# Tuning a minibinder for a DUF3876 protein

The target is a DUF3876 domain-containing protein from Bacteroidales.

Target sequence: MENEIQSYQSFPTAWLGAWESVNGNPDVYIFQEYDSNYYLLAYSYDKESERGDFSCYNVNSDEDGWYIRIGMKYCRLISESSPYGLHITSWGSYMKY

Starting binder: SREERRRRAREFLSRLPPREAAVLELAFHKIARLLGVDVYELYEEHLRSGEDPRVFLRRVGEEIFDRSPGVQEAYAVARRVEEALR

Modelled complex:
Amino acid sequence: MENEIQSYQSFPTAWLGAWESVNGNPDVYIFQEYDSNYYLLAYSYDKESERGDFSCYNVNSDEDGWYIRIGMKYCRLISESSPYGLHITSWGSYMKY
Amino acid sequence: SREERRRRAREFLSRLPPREAAVLELAFHKIARLLGVDVYELYEEHLRSGEDPRVFLRRVGEEIFDRSPGVQEAYAVARRVEEALR
């Protein structure tokens, strides 16, 4: 049985960087760490409690594309053309900072 | 020029571990957005200050809070950066 090789497909370089949510969901920063790992850092702020929180997710791929896991949900990262650039399922559309 | 300011900001960030750079980059962008200023001007103020970025962002957040109580989000971001980079 052939071992599954963990290799990253060509990651969309346009996704790297800082993104602002257009839906009031967490702003995100997508980055590469060292030789092949991609991460999505999310910052959420609750105005009533005056608390912010950082969460860092691994960006993984499968035959359907790229995603992050939030709990048991798969949230897909999808390129969008005008006027946005990125969509994350459940969080919506993003504009590049 | 803004291009030169951006170059200096990228150089500063390049000296950090990727996760720390990501936290700082998101924090700088968020605070600059809340202040209504160009993010590379904010980096320049930090570089000019010579302060540790955590101290700088905390001070900026407190200064904003004192002058504009409704901009408490910037202060919260600065506090979380300090905790994340500890």

Every structure and binding outcome described here is computed rather than measured.

## Helices 2 and 5 against the target's strands

The first mutant carries A22T, in binder helix 2. Put simply, the edit is predicted to make the binder stick far less tightly. The alanine rests against target Y29 and F31, and with threonine no reliable complex emerges. A branched side chain probably has too little room beside these rings. The starting binder remains the working design, the best so far and the base for each new mutant.

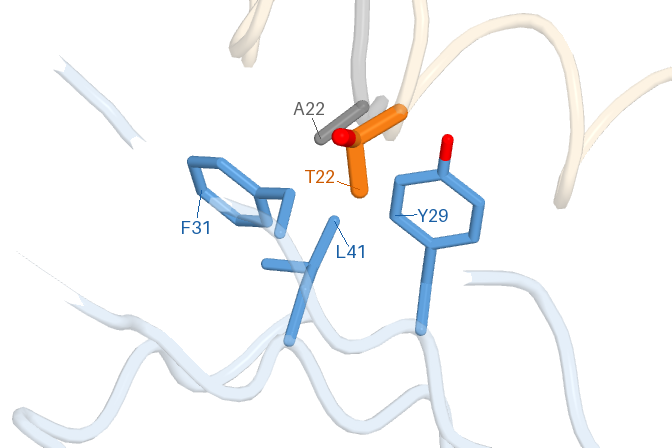
A22T, with the old side chain in gray, the new one in orange, and target Y29, F31 and L41 in blue. Throughout, dashed lines are the polar contacts of just the one model drawn; a bond that most other predictions lack is treated as absent in the text.

Think of P18I, R19S and E73K together as a large predicted downgrade to binding. Binder P18 and R19 sit against target F31 and E33, where the arginine forms a salt bridge, while E73 in helix 5 touches target Y45. The mutant cannot be placed with confidence, and no single edit can take the blame. All three are dropped.

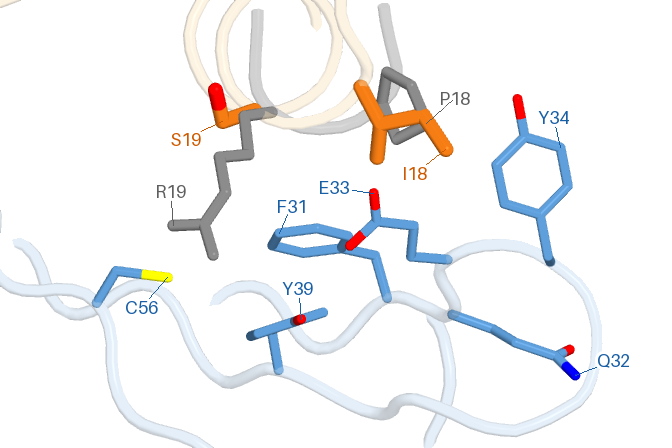
P18I and R19S beside target F31, E33, Y34 and Y39.

With H29R, in helix 2, the binder is expected to bind more tightly. Histidine touches target A18 and Y97, whereas arginine keeps only Y97. Elsewhere, binder L26 picks up target F54, and binder R80 lets go of target Y43. These shifts do not clearly explain the gain. H29R joins the working design.

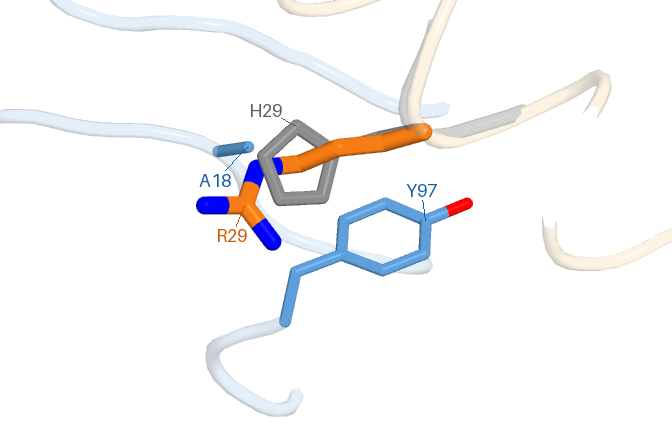
H29R with target A18 and Y97.

With R58F, V77E and E83A, the modelled association with the target seems to deteriorate sharply. Of the original residues, only V77 in helix 5 has a steady partner, target Y43. The mutant has no dependable binding position. Pressing a negative charge against that ring could be costly, though the other edits may contribute. The working design stays as it is.

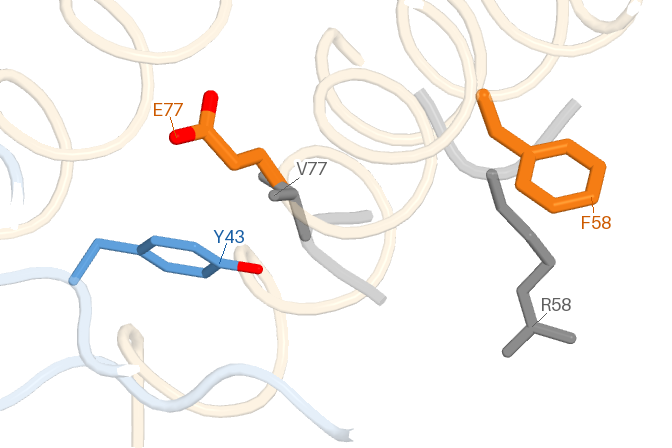
V77E and R58F, shown with target Y43.

## The charged side chains of helix 2

Put simply, R33G makes the binder stick less tightly in the prediction. Binder R33 forms a salt bridge with target E20, and glycine makes no lasting contact. Losing the charge pair is the likely cost, and glycine may also loosen the helix. The arginine stays.

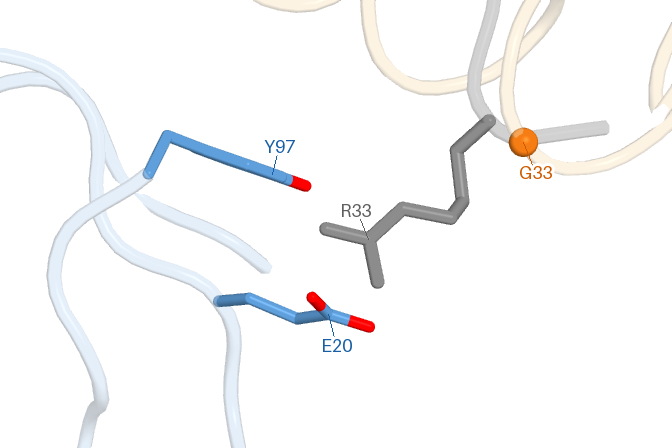
R33G near target E20 and Y97.

Think of K30N as a major downgrade to computed binding. The lysine pairs with target D27, while the shorter, neutral asparagine lies against target Y43. Binder E25 and R29 also gain contact with target A18, but the added packing apparently cannot replace the salt bridge. The working design keeps K30.

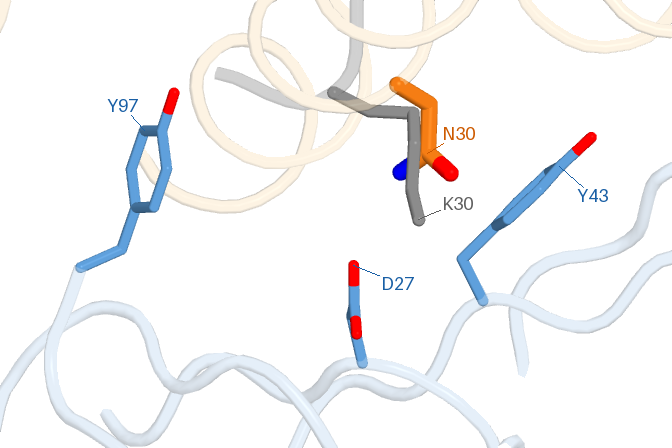
K30N with target D27, Y43 and Y97.

With P17I, A22S and E25N, the binder is expected to bind far less tightly. Binder P17 lies in a loop with no regular target partner, but A22 and E25 both lean on target Y29. No convincing complex is found for the mutant. Serine, like threonine, adds a hydroxyl at position 22, a suggestive parallel that this combination cannot confirm. None of the edits is kept.

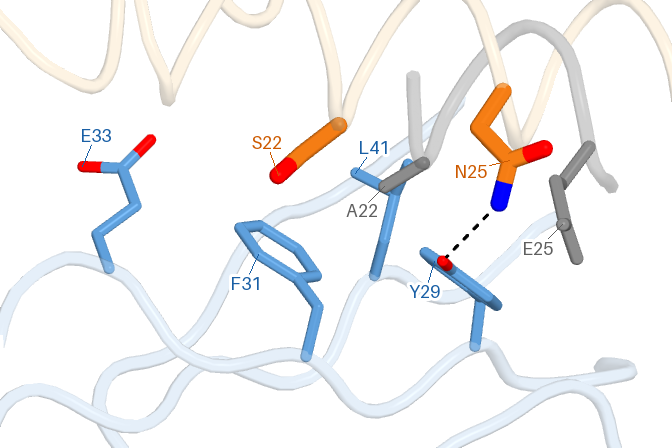
A22S and E25N beside target Y29, F31, E33 and L41.

With R10Y, E25R and R33L, the predicted association seems to weaken greatly. Binder R10 in helix 1 has no steady contact, E25 touches target Y29, and R33 pairs with target E20. Leucine cannot form that salt bridge, which may be part of the cost, but the mutant's placement is too uncertain to say more. The working design is unchanged.

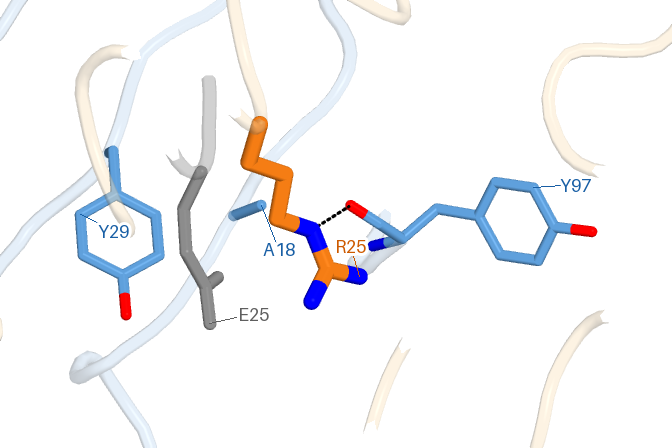
E25R with target A18, Y29 and Y97.

## Helix 5 and the region around target Y97

Put simply, V81L is predicted to make the binder stick much less tightly. The valine, in helix 5, sits against target F54, and the leucine version yields no trustworthy bound structure. Both residues are hydrophobic, so shape is the likelier issue: leucine reaches farther and may crowd the ring. Valine is retained.

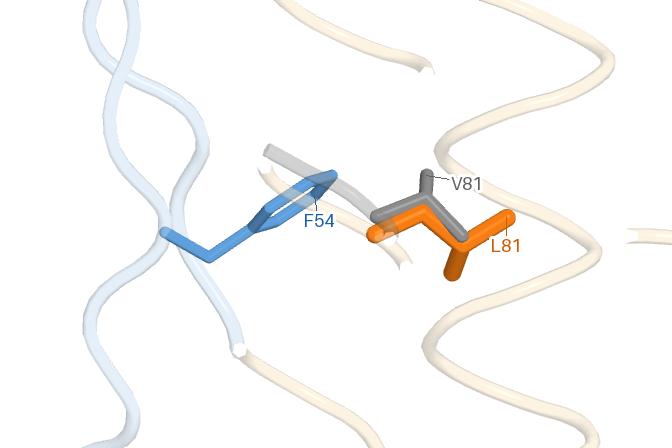
V81L beside target F54.

Think of V39A, in binder helix 3, as a downgrade to modelled binding. Neither side chain consistently touches the target, so the contacts do not explain this result. Valine may help support the binder's own fold, and it stays.

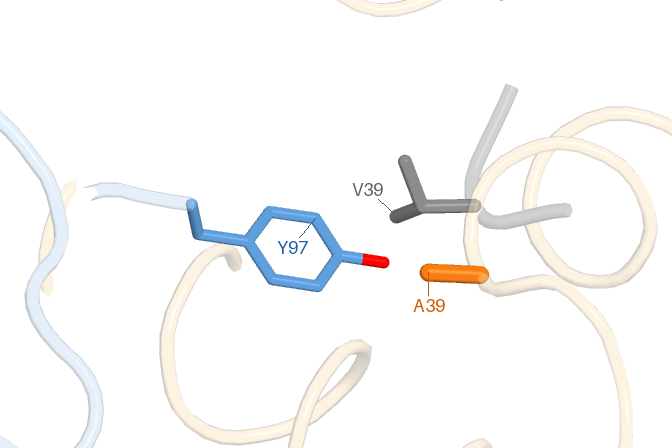
V39A, shown with target Y97.

With R33E, back in helix 2, the binder is expected to bind less tightly. The salt bridge to target E20 disappears, and the new glutamate lies near the like-charged target D27. Binder K30 also loses its bridge to D27, while in helix 5, R80 leaves target D53 and A84 meets target F54. Taken with R33G, this suggests that position 33 benefits from a positive charge. The edit is dropped.

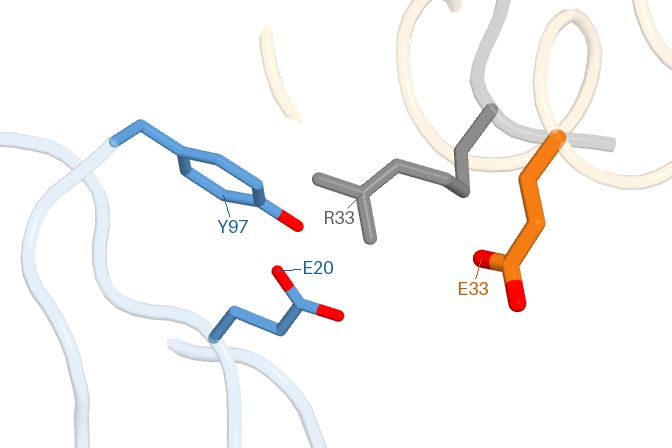
R33E near target E20 and Y97.

With A76R, in helix 5, the computed association seems to deteriorate. Arginine keeps alanine's contact with target Y45 and adds a hydrogen bond to it, while binder R80 and A84 reach target R51 and F54, respectively. However, binder L26, E73 and R80 lose their respective packing against target F54, Y45 and D53. Accommodating the long side chain may cost more than the hydrogen bond returns, and the working design keeps alanine.

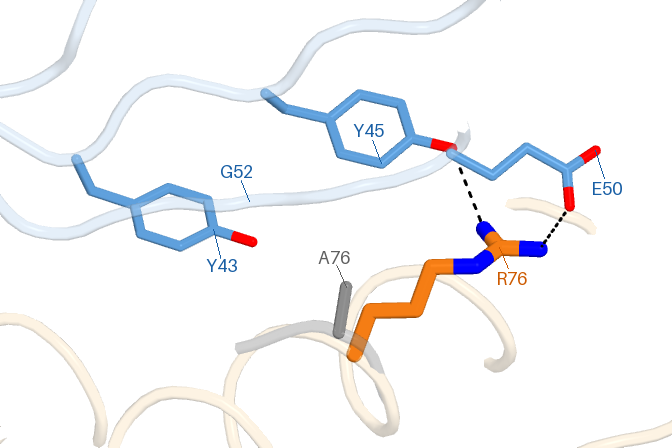
A76R among target Y43, Y45, E50 and G52.

## Around target Y29, F54 and F31

Put simply, E25D makes the binder stick more tightly in the prediction. In the working design, this helix 2 glutamate only rests against target Y29. Aspartate keeps that contact and restores a hydrogen bond to the tyrosine that the starting binder had, although binder L26 slips off target F54. The shorter side chain plausibly holds the same charge in a better position. E25D is carried forward.

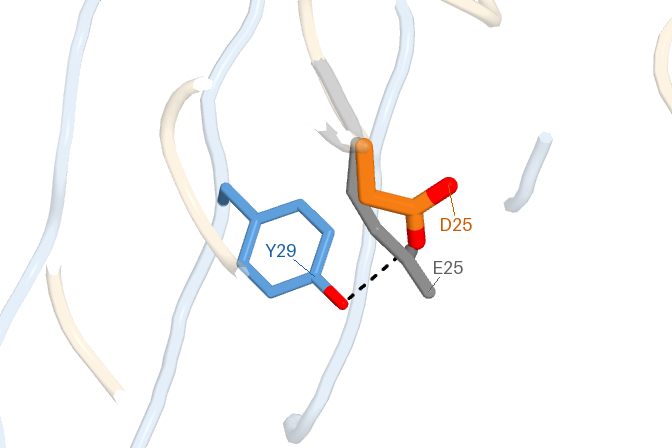
E25D beside target Y29.

Think of R80A, in helix 5, as a predicted upgrade to binding. The arginine lies across target Y43, G52, D53 and F54, with a hydrogen bond to the G52 backbone and a salt bridge to D53. Alanine touches just G52 and F54, and binder L26 regains target F54. A small residue may let the helix settle more comfortably, without the cost of pinning down a flexible, well-hydrated side chain. R80A enters the working design.

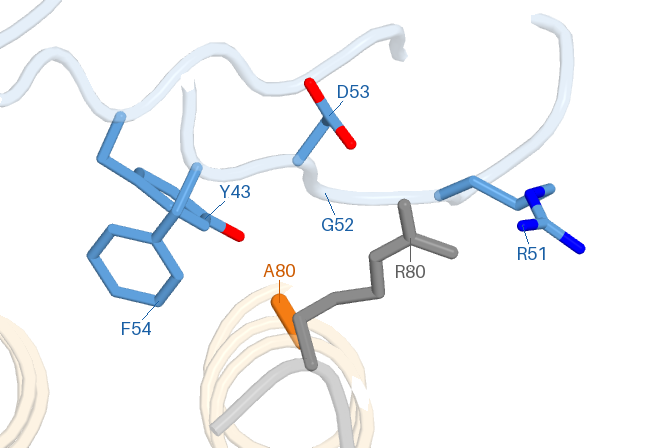
R80A with target Y43, R51, G52, D53 and F54.

With R19Y, R29H and E73D, the binder is expected to bind more tightly. Binder R19 by now touches only target F31, and tyrosine extends that contact to target C56. Histidine returns to position 29, adding target A18 alongside Y97. Binder E73 rests on target Y45, whereas the shorter D73 merely grazes Y43 and Y45, and binder L26 again loses target F54. Broader packing along helix 2 may explain the gain, but no edit can be credited alone. All three are kept.

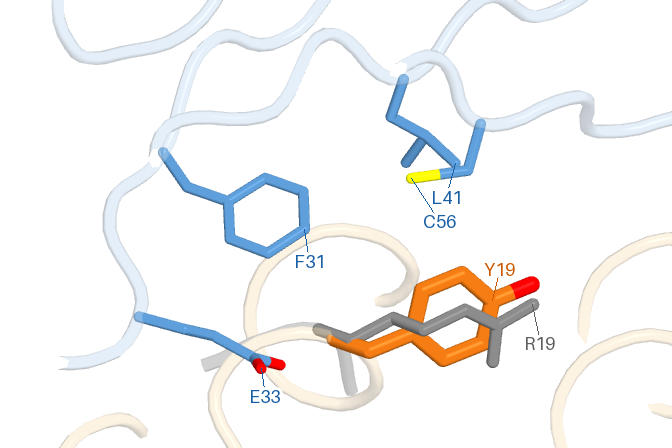
R19Y among target F31, E33, L41 and C56.

With P18N, H29Y and K30L, the modelled association seems to deteriorate badly, and the binder sits differently on the target. Position 18 moves from target F31 and E33 to hydrogen-bond with target Y45, and position 29 trades target A18 and Y97 for F54. Leucine at 30 gives up target D27 and Y43 without finding a steady partner. The missing salt bridge echoes K30N, though any of the edits could drive the shift. The mutant is set aside.

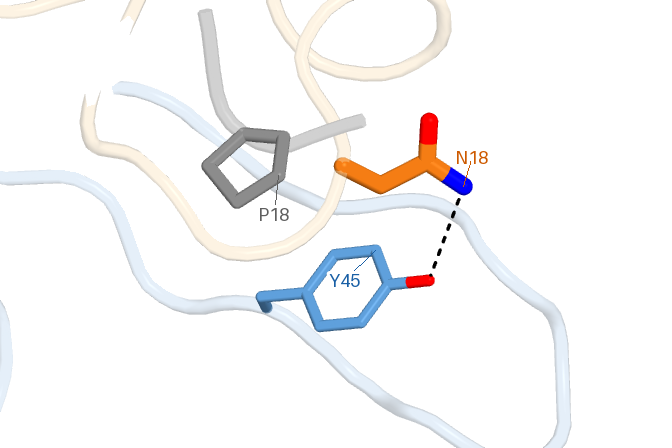
P18N near target Y45, with the old binder laid onto the new pose.

## The whole interface

The best design in the series carries R19Y, E25D, E73D and R80A, with position 29 back at histidine. It is predicted to bind far better than the start, and its interface is modelled with confidence.

Final binder: SREERRRRAREFLSRLPPYEAAVLDLAFHKIARLLGVDVYELYEEHLRSGEDPRVFLRRVGEEIFDRSPGVQDAYAVARAVEEALR

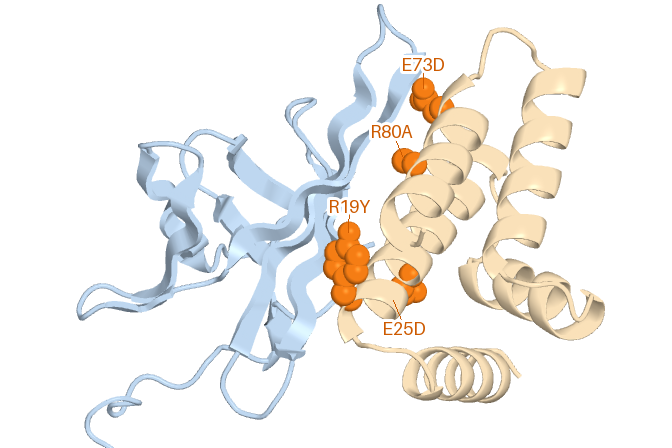
The final complex, with the target in pale blue, the binder in pale orange, and side chains that differ from the start as orange spheres.

## What this target wants

The predictions favor two helices laid against the target's aromatic-rich strands. On helix 2, binder P18, Y19 and A22 cover target F31, while V23 and L26 add hydrophobic packing nearby. Alanine is preferred to threonine at 22, and aspartate to glutamate at 25, where it hydrogen-bonds to target Y29. Either histidine or arginine at 29 can meet target Y97. Positive side chains are favored at 30 and 33, opposite target D27 and E20.

On helix 5, the predictions favor compact, nonpolar residues: A76 against target Y45, V77 against target Y43, and A80, V81 and A84 around target F54. Polar contacts flank them in the final model, with binder Q72 meeting target E50 and binder E83 pairing with target R51.

The computed results argue against adding bulk at binder positions 22, 76, 80 and 81, removing the positive charge at 30 or 33, or trimming V39 to alanine. They also suggest that an extra hydrogen bond or salt bridge on helix 5 can be worth less than a small side chain that fits.